# A nanobody against the Pam3 plug gp18 domain

The surface our binder covered was built from two stretches of strand near the target's N-terminus, their neighbouring loops and the C-terminal tip. The target was a cyanophage baseplate Pam3 plug gp18 domain-containing protein from Alphaproteobacteria.

Here was its sequence: MATIIPFNQSPTANFQFEATFDGKSYIVIVTWNLFGQRFYVNIYDTTGVLILSMPMIGSPDTKDISLTAGYFTTKLVYRVKSNNFEVI

And here was the starting nanobody: QVQLQESGGGLVQPGGSLRLSCAASGFTISDYSMGWFRQAPGKEREFVAASSGSGRVKNYADSVKGRFTISTDNAKNTVYLQMNSLNSGDTAVYYCAASSDKDKVINLESEVNYWGQGTQVTVSS

Co-folded model of the target and the binder:
Amino acid sequence: MATIIPFNQSPTANFQFEATFDGKSYIVIVTWNLFGQRFYVNIYDTTGVLILSMPMIGSPDTKDISLTAGYFTTKLVYRVKSNNFEVI
Amino acid sequence: QVQLQESGGGLVQPGGSLRLSCAASGFTISDYSMGWFRQAPGKEREFVAASSGSGRVKNYADSVKGRFTISTDNAKNTVYLQMNSLNSGDTAVYYCAASSDKDKVINLESEVNYWGQGTQVTVSS
């Protein structure tokens, strides 16, 4: 049931995709935080309102650490080994 | 047998809009990741947009984000590309694409199993 989105970095724009969480569409944008030297996952509604922002915490293949926990029942997981996002 | 038939291409002025259609036969589009690529004269074919089979995830090339929208009509077994705010850099032959892995959104040309014949979009002043 997971939908896979390969993570690809671009020199000209932040990585971005549209995904459905709990039946509604959202925009996921991955940004690099220079201060913390880490990626952040930012989720906006379709009107541009920021819903959540958190560090891009990786999951091993055997465990789901959902980046949407507490906000949506739909999971967003980043798989470190494969460099993919999964929408579950 | 699988067929993808694009339509809706044509000549449009800069800033204009156009909607491409891709009618699929021989398979159900919700079982595939559907997408669009384009090829300008003298250039390699490049990714434009794709959707997972469920429509839960959509991905767009940087050059078209905010201007193009991929969508599907499962009842008509048809994929659309709505193109707004067109500019000369959008002039190309547009190809409908299908990948048999419905749960992995098309990102690369090498992932495509089936191609349409293409429809020409020309943006001219």
């Amino acid at each position: 049931m997971a939908t896979i989105i390969p993570f690809n970095q671009s020199p000209t724009a932040n990585f971005q995709f549209e995904a459905t969480f709990d039946g509604k569409s959202y925009i996921v944008i991955v940004t690099w935080n220079l201060f913390g030297q880490r990626f952040y996952v930012n989720i906006y509604d379709t009107t541009g309102v920021l819903i959540l922002s958190m560090p891009m915490i990786g999951s091993p293949d055997t465990k789901d650490i959902s980046l949407t926990a507490g906000y949506f029942t739909t999971k967003l997981v980043y798989r470190v080994k494969s460099n993919n996002f999964e929408v579950i | 047998q699988v067929q993808l038939q694009e339509s809706g291409g044509g000549l449009v002025q800069p800033g204009g809009s156009l909607r491409l259609s891709c009618a699929a036969s021989g398979f159900t589009i919700s079982d595939y990741s559907m997408g669009w690529f384009r090829q300008a004269p003298g250039k390699e074919r490049e990714f434009v947009a794709a959707s997972s089979g469920s429509g839960r995830v959509k991905n767009y090339a940087d050059s078209v984000k905010g201007r193009f929208t991929i969508s599907t009509d499962n009842a008509k077994n048809t994929v659309y590309l709505q193109m707004n705010s067109l500019n000369s850099g959008d002039t190309a032959v547009y190809y409908c694409a299908a990948s048999s892995d419905k749960d992995k959104v098309i990102n690369l040309e090498s992932e495509v199993n089936y191609w349409g014949q293409g429809t020409q979009v020309t943006v001219s002043s």

Its CDR2 and CDR3 loops each paired with a target strand through backbone hydrogen bonds. Residues are numbered sequentially along each chain, without an antibody scheme, and each mutant was compared with the template, the best design so far. All structures and binding outcomes here came from computational prediction, not measurement.

## 1. K104R

We began in CDR3 with K104R, where the binder's Lys104 lay against target Ile4 and Pro6. Predicted binding was preserved. Arginine kept only the Ile4 contact, and exchanging one long, positive side chain for another apparently mattered little.

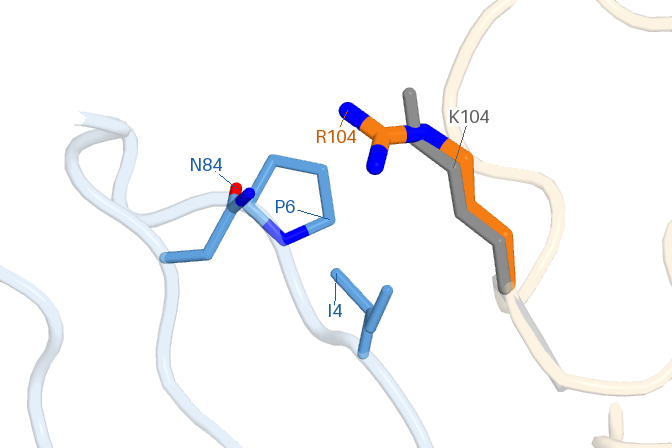
K104R, with the old side chain gray, the new one orange, and target Ile4, Pro6 and Asn84 blue. These views use one predicted model apiece and draw its polar contacts as dashes; a bond that most other predictions lack is treated as absent in the text.

## 2. R56S/V105I

The binder's Arg56 hydrogen-bonded to target Thr3 and the backbones of Met1, Thr20 and Val87, also leaning on Val87; binder Val105 paired with target Ile4. With R56S/V105I made, the nanobody was predicted to bind about equally well. Serine bonded only to target Thr20, adding a second bond there, while isoleucine reached target Ile5. Gains may have offset losses.

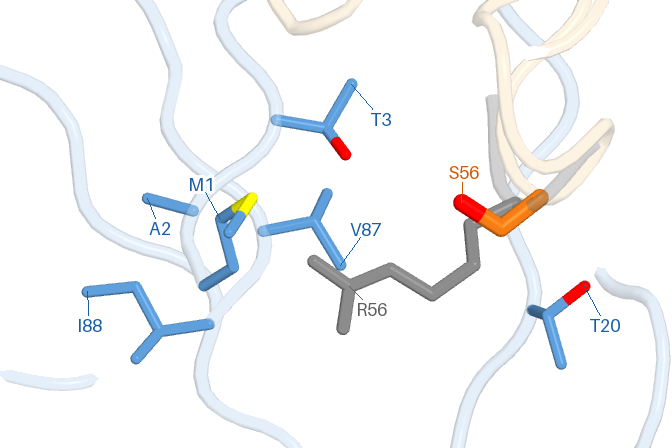
R56S near target Met1, Ala2, Thr3, Thr20, Val87 and Ile88.

## 3. S54D/D103K

The binder's Ser54 grazed target Thr3, and its Asp103 paired backbones with target Ile4. S54D/D103K had essentially no effect on predicted binding. Binder Arg56 lost its bond to target Thr3, but the pairing survived the charge reversal, as a backbone interaction often can.

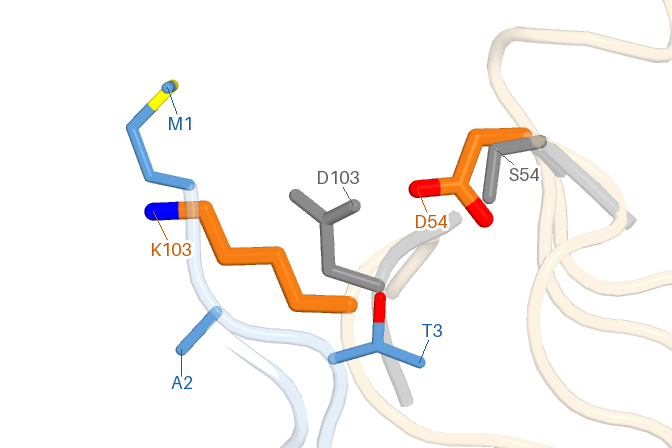
S54D/D103K beside target Met1, Ala2 and Thr3.

## 4. S52T/R56M

S52T/R56M changed the binder's Ser52, which skimmed target Thr3, and its extensively hydrogen-bonded Arg56. Predicted binding diminished. Threonine settled against target Thr3, but methionine kept only the Thr20 backbone bond and Val87 contact, and binder Val57 lost touch with target Val87. Lost polarity may have hurt, though neither mutation was isolated.

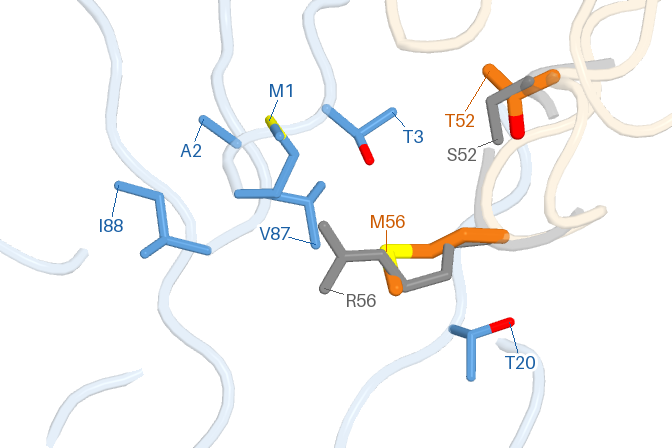
S52T/R56M with target Met1, Ala2, Thr3, Thr20, Val87 and Ile88.

## 5. N59L

In CDR2, Asn59 only brushed target Gln16. With N59L made, the nanobody was predicted to bind far worse. It could not be placed reliably on the target, so no contacts explained the result. Perhaps leucine's branched shape fitted poorly.

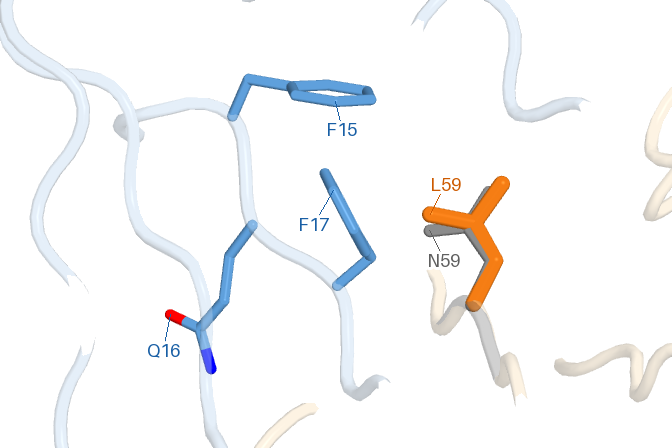
N59L laid onto the template's pose, near target Phe15, Gln16 and Phe17.

## 6. D103Q

The binder's Asp103 held target Ile4 through its backbone. D103Q left predicted binding about the same. Glutamine touched target Met1 and bonded to the Ala2 backbone, while binder Arg56 released target Thr3, possibly an even trade.

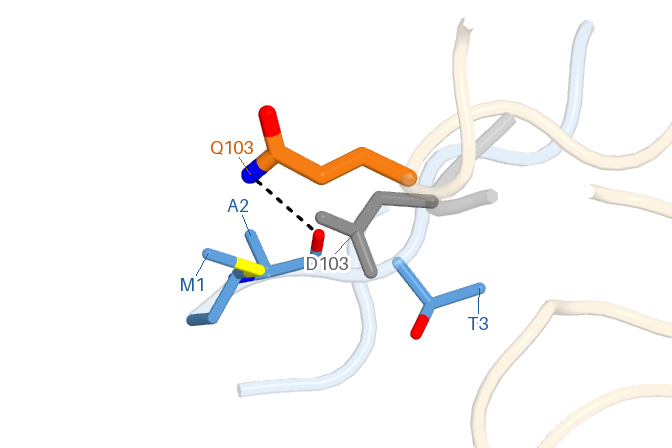
D103Q beside target Met1, Ala2 and Thr3.

## 7. D103Y

D103Y put an aromatic ring at that same position, opposite target Ile4. In this mutant, predicted binding fell. Tyrosine kept the pairing and met target Met1, and binder Arg56 again released target Thr3. Glutamine had done those things without penalty, so the ring's bulk may have been the difficulty.

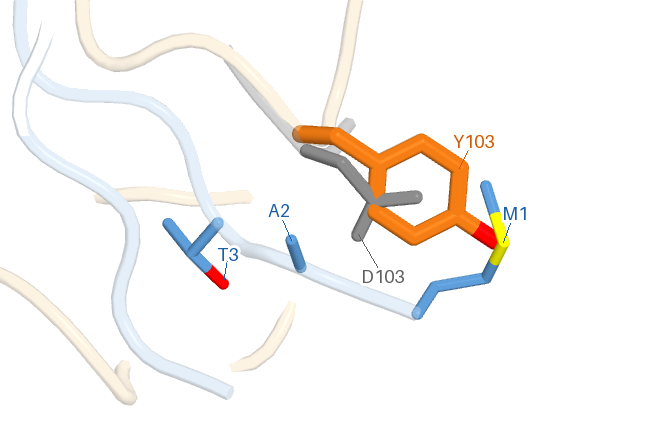
D103Y beside target Met1, Ala2 and Thr3.

## 8. R56L

R56L replaced only the binder arginine that linked target Met1, Thr3, Thr20 and Val87. With this mutation, the nanobody was expected to bind worse. Leucine rested on target Thr20 and kept that backbone bond, but lost the other partners. Taken with the serine and methionine mutants, this suggested a preference for polar side chains here.

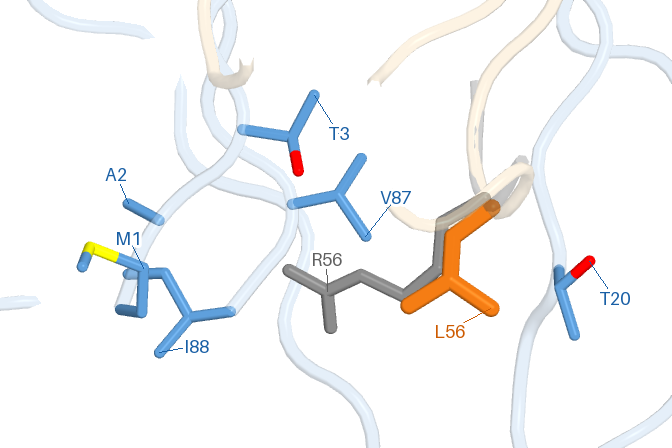
R56L among target Met1, Ala2, Thr3, Thr20, Val87 and Ile88.

## 9. N59M

We returned to the binder's Asn59, with its faint contact to target Gln16. N59M improved predicted binding and entered the template. Methionine nestled against target Phe15 and Phe17. Given leucine's result, hydrophobicity alone was not the explanation; a flexible, unbranched chain probably reached the rings, which also interact well with sulfur.

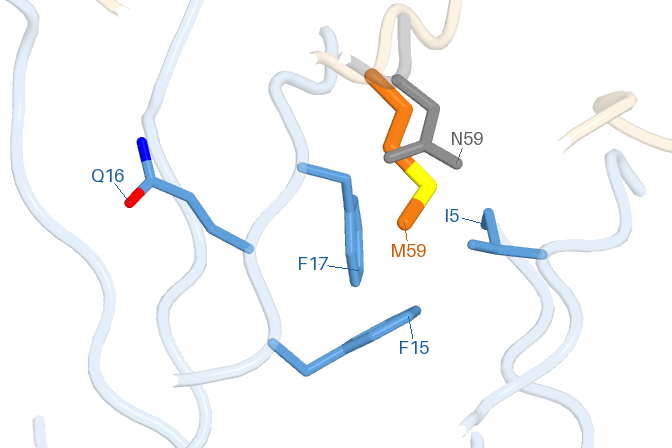
N59M with target Ile5, Phe15, Gln16 and Phe17.

## 10. M59N/V105G

M59N/V105G withdrew that methionine from the target's phenylalanines and removed the side chain of binder Val105, the backbone partner of target Ile4. Predicted binding dropped sharply, and no dependable complex emerged. The reversion presumably surrendered the aromatic contacts, while glycine may have loosened CDR3.

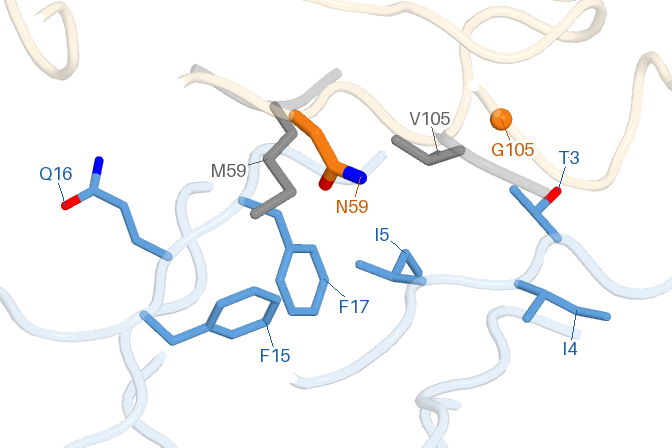
M59N/V105G with target Thr3, Ile4, Ile5, Phe15, Gln16 and Phe17.

## 11. S52D/L108E

The binder's Ser52 scarcely reached target Thr3, and its Leu108 had no consistent partner. With S52D/L108E made, the nanobody was predicted to bind better, and both mutations were carried forward. Aspartate pressed against target Thr3 and hydrogen-bonded to it; glutamate just grazed target Asn8. Binder Arg56 shifted its packing from target Val87 to Thr20, gaining a bond there. A carboxylate suits a threonine hydroxyl, a plausible reason for the gain, but the credit belonged to the pair.

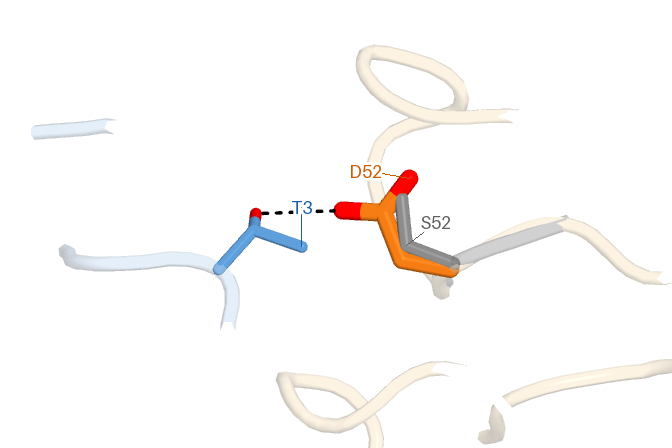
S52D beside target Thr3.

## 12. D103G

Next came D103G, at the binder aspartate paired with target Ile4. It had no appreciable effect on predicted binding. Glycine maintained the pairing, and binder Lys102 picked up target Met1. Position 103 seemed to contribute mainly its backbone.

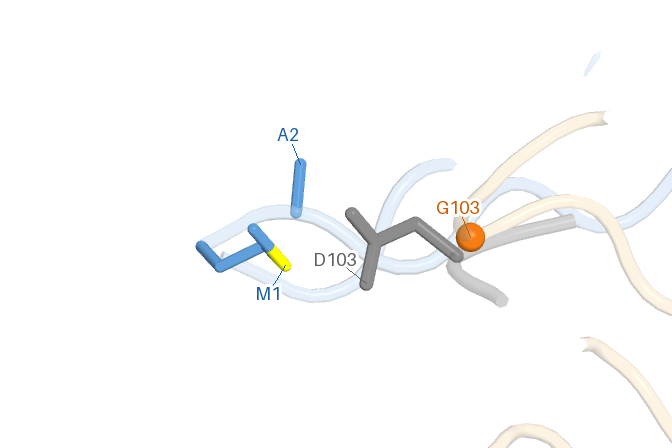
D103G near target Met1 and Ala2.

## 13. V57G/K104F

V57G/K104F altered the binder's Val57, seated on target Thr3, Ile5 and Val87, and its Lys104, on target Ile4 and Pro6. Predicted binding was greatly diminished. Phenylalanine kept lysine's partners, but glycine made only glancing contacts. Amid other rearrangements, binder Met59 traded target Phe17 for Ile5 and Pro6, and binder Asn107 lost a bond to the target's Pro6 backbone. A cavity left by valine was a plausible cause, although phenylalanine could have contributed.

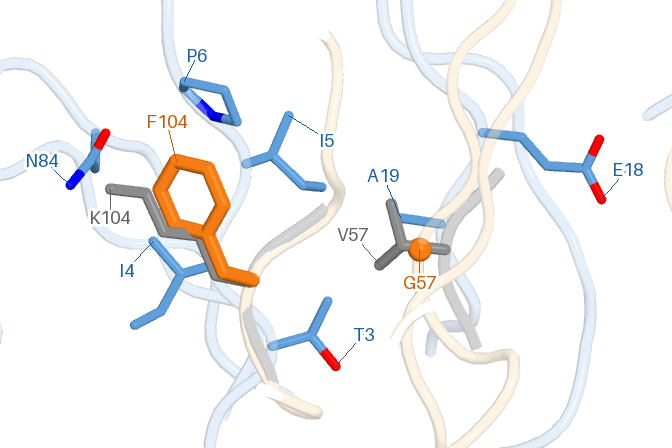
V57G/K104F with target Thr3, Ile4, Ile5, Pro6, Glu18, Ala19 and Asn84.

## 14. D103Y

In the updated template, Asp103 still paired with target Ile4. With D103Y made here, the nanobody was predicted to bind worse. Tyrosine again touched target Met1, and this time binder Lys104 lost target Pro6. The large ring may have disturbed its neighbours.

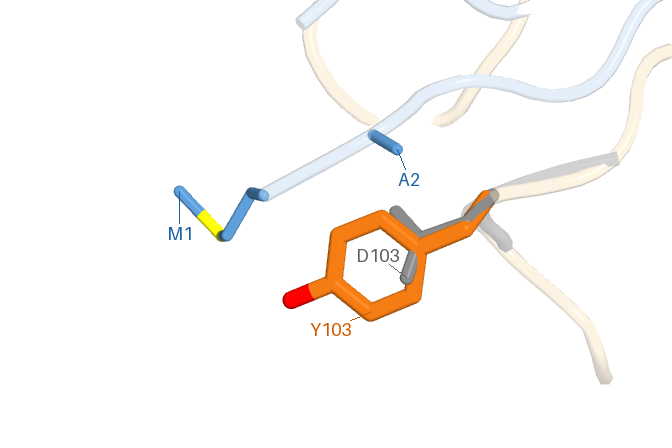
D103Y near target Met1 and Ala2.

## 15. K58Y/N107Y

The binder's Lys58 paired backbones with target Glu18, while its Asn107 lay against target Pro6 and bonded to that backbone. K58Y/N107Y severely weakened predicted binding, leaving no trustworthy arrangement to inspect. Crowding or a lost hydrogen bond could have been responsible, but neither tyrosine could be singled out.

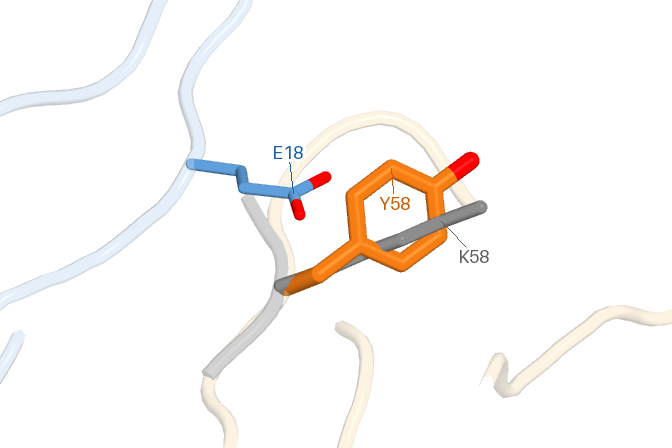
K58Y laid onto the template's pose, beside target Glu18.

## 16. G55S

G55S added a small side chain to the binder's Gly55, which lightly touched target Thr20. Predicted binding held steady. Serine remained peripheral. Binder Arg56 regained packing on target Val87 while losing its Thr3 bond and some Thr20 contacts, suggesting that its network was adaptable.

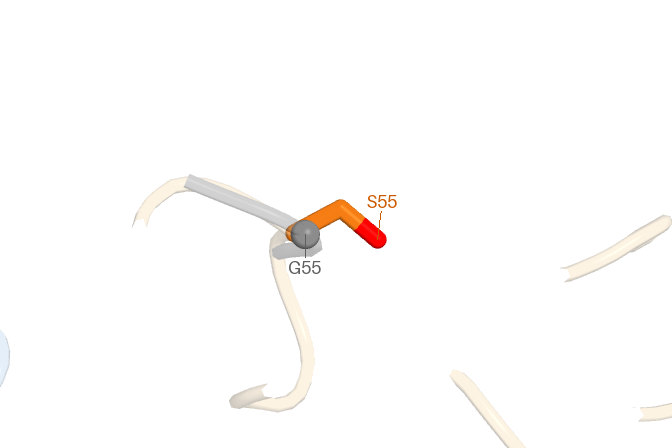
G55S, with no target residue close enough to be drawn.

## 17. E111Y

In CDR3, Glu111 made no lasting contact with the target. With E111Y made, the nanobody was predicted to bind better, and this became the template. Tyrosine lay against target Pro6, and binder Val105 gained target Ile5, though binder Arg56 eased off target Thr20. Aromatic rings stack well on proline, which probably explained the improvement.

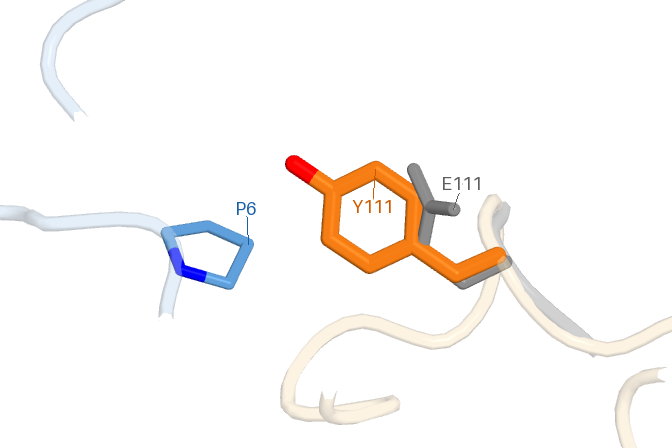
E111Y beside target Pro6.

## 18. R56K

The binder's Arg56 still linked target Met1, Thr3, Thr20 and Val87. R56K had little or no effect on predicted binding. Lysine retained only the backbone-mediated bonds with target Thr20. Arginine's wider network therefore seemed dispensable when its replacement was polar.

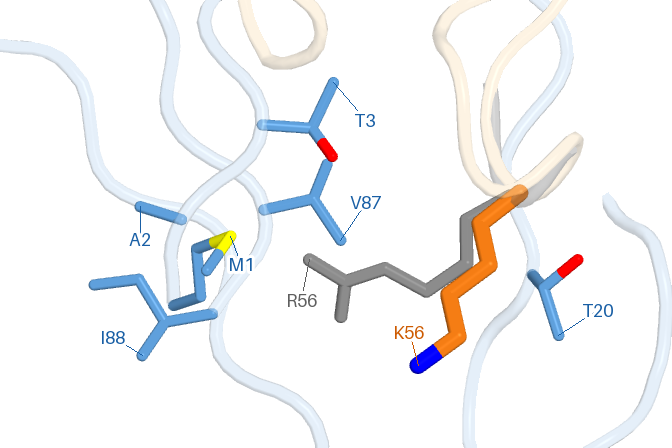
R56K among target Met1, Ala2, Thr3, Thr20, Val87 and Ile88.

## 19. N107A

N107A trimmed the binder's Asn107, which touched target Pro6 and hydrogen-bonded to its backbone. Predicted binding fell steeply. Alanine made no sustained contact, and binder Val105 lost target Ile5. The amide probably anchored this part of CDR3.

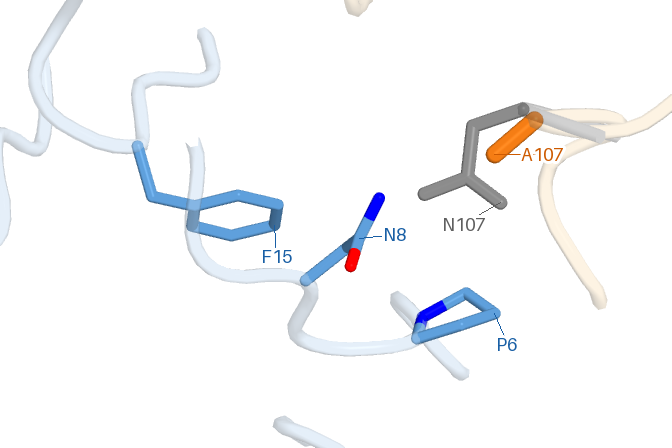
N107A with target Pro6, Asn8 and Phe15.

## What this target wanted

The best design was mutant 17, carrying S52D/N59M/L108E/E111Y. It was predicted to bind far better than the starting nanobody, with a confidently modelled interface.

Its sequence was: QVQLQESGGGLVQPGGSLRLSCAASGFTISDYSMGWFRQAPGKEREFVAASDGSGRVKMYADSVKGRFTISTDNAKNTVYLQMNSLNSGDTAVYYCAASSDKDKVINEESYVNYWGQGTQVTVSS

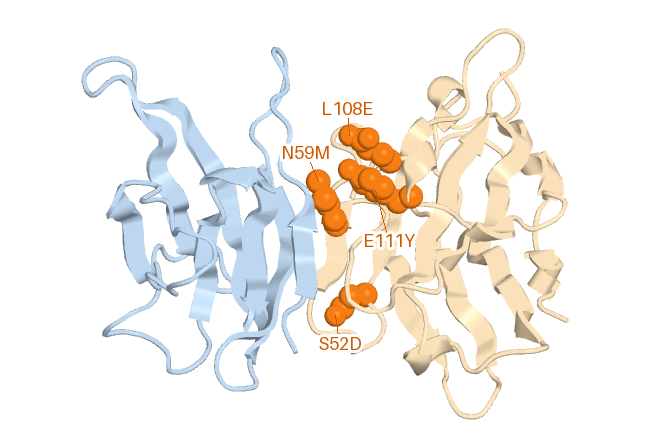
The whole final complex, with the target pale blue, the binder pale orange, and side chains that differ from the start as orange spheres.

The predictions favored a binder that paired with both target strands: binder positions 56 and 58 with target Thr20 and Glu18, and binder positions 103 and 105 with target Ile4. In CDR2, they favored flexible Met59 against target Phe15 and Phe17, and a polar residue at binder position 56. In CDR3, they favored Asn107's amide and Tyr111's ring, both engaging target Pro6. Paired mutations gave less direct support to binder Asp52 facing target Thr3, alongside binder Glu108, and to branched hydrophobic side chains at binder positions 57 and 105.

On the binder, the predictions argued against leucine at 56 or 59, tyrosine at 103 and alanine at 107 and, less certainly, against glycine at 57 or 105 and tyrosine at 58 or 107. Added hydrophobic bulk was favored only where its shape appeared to suit the target surface beneath it.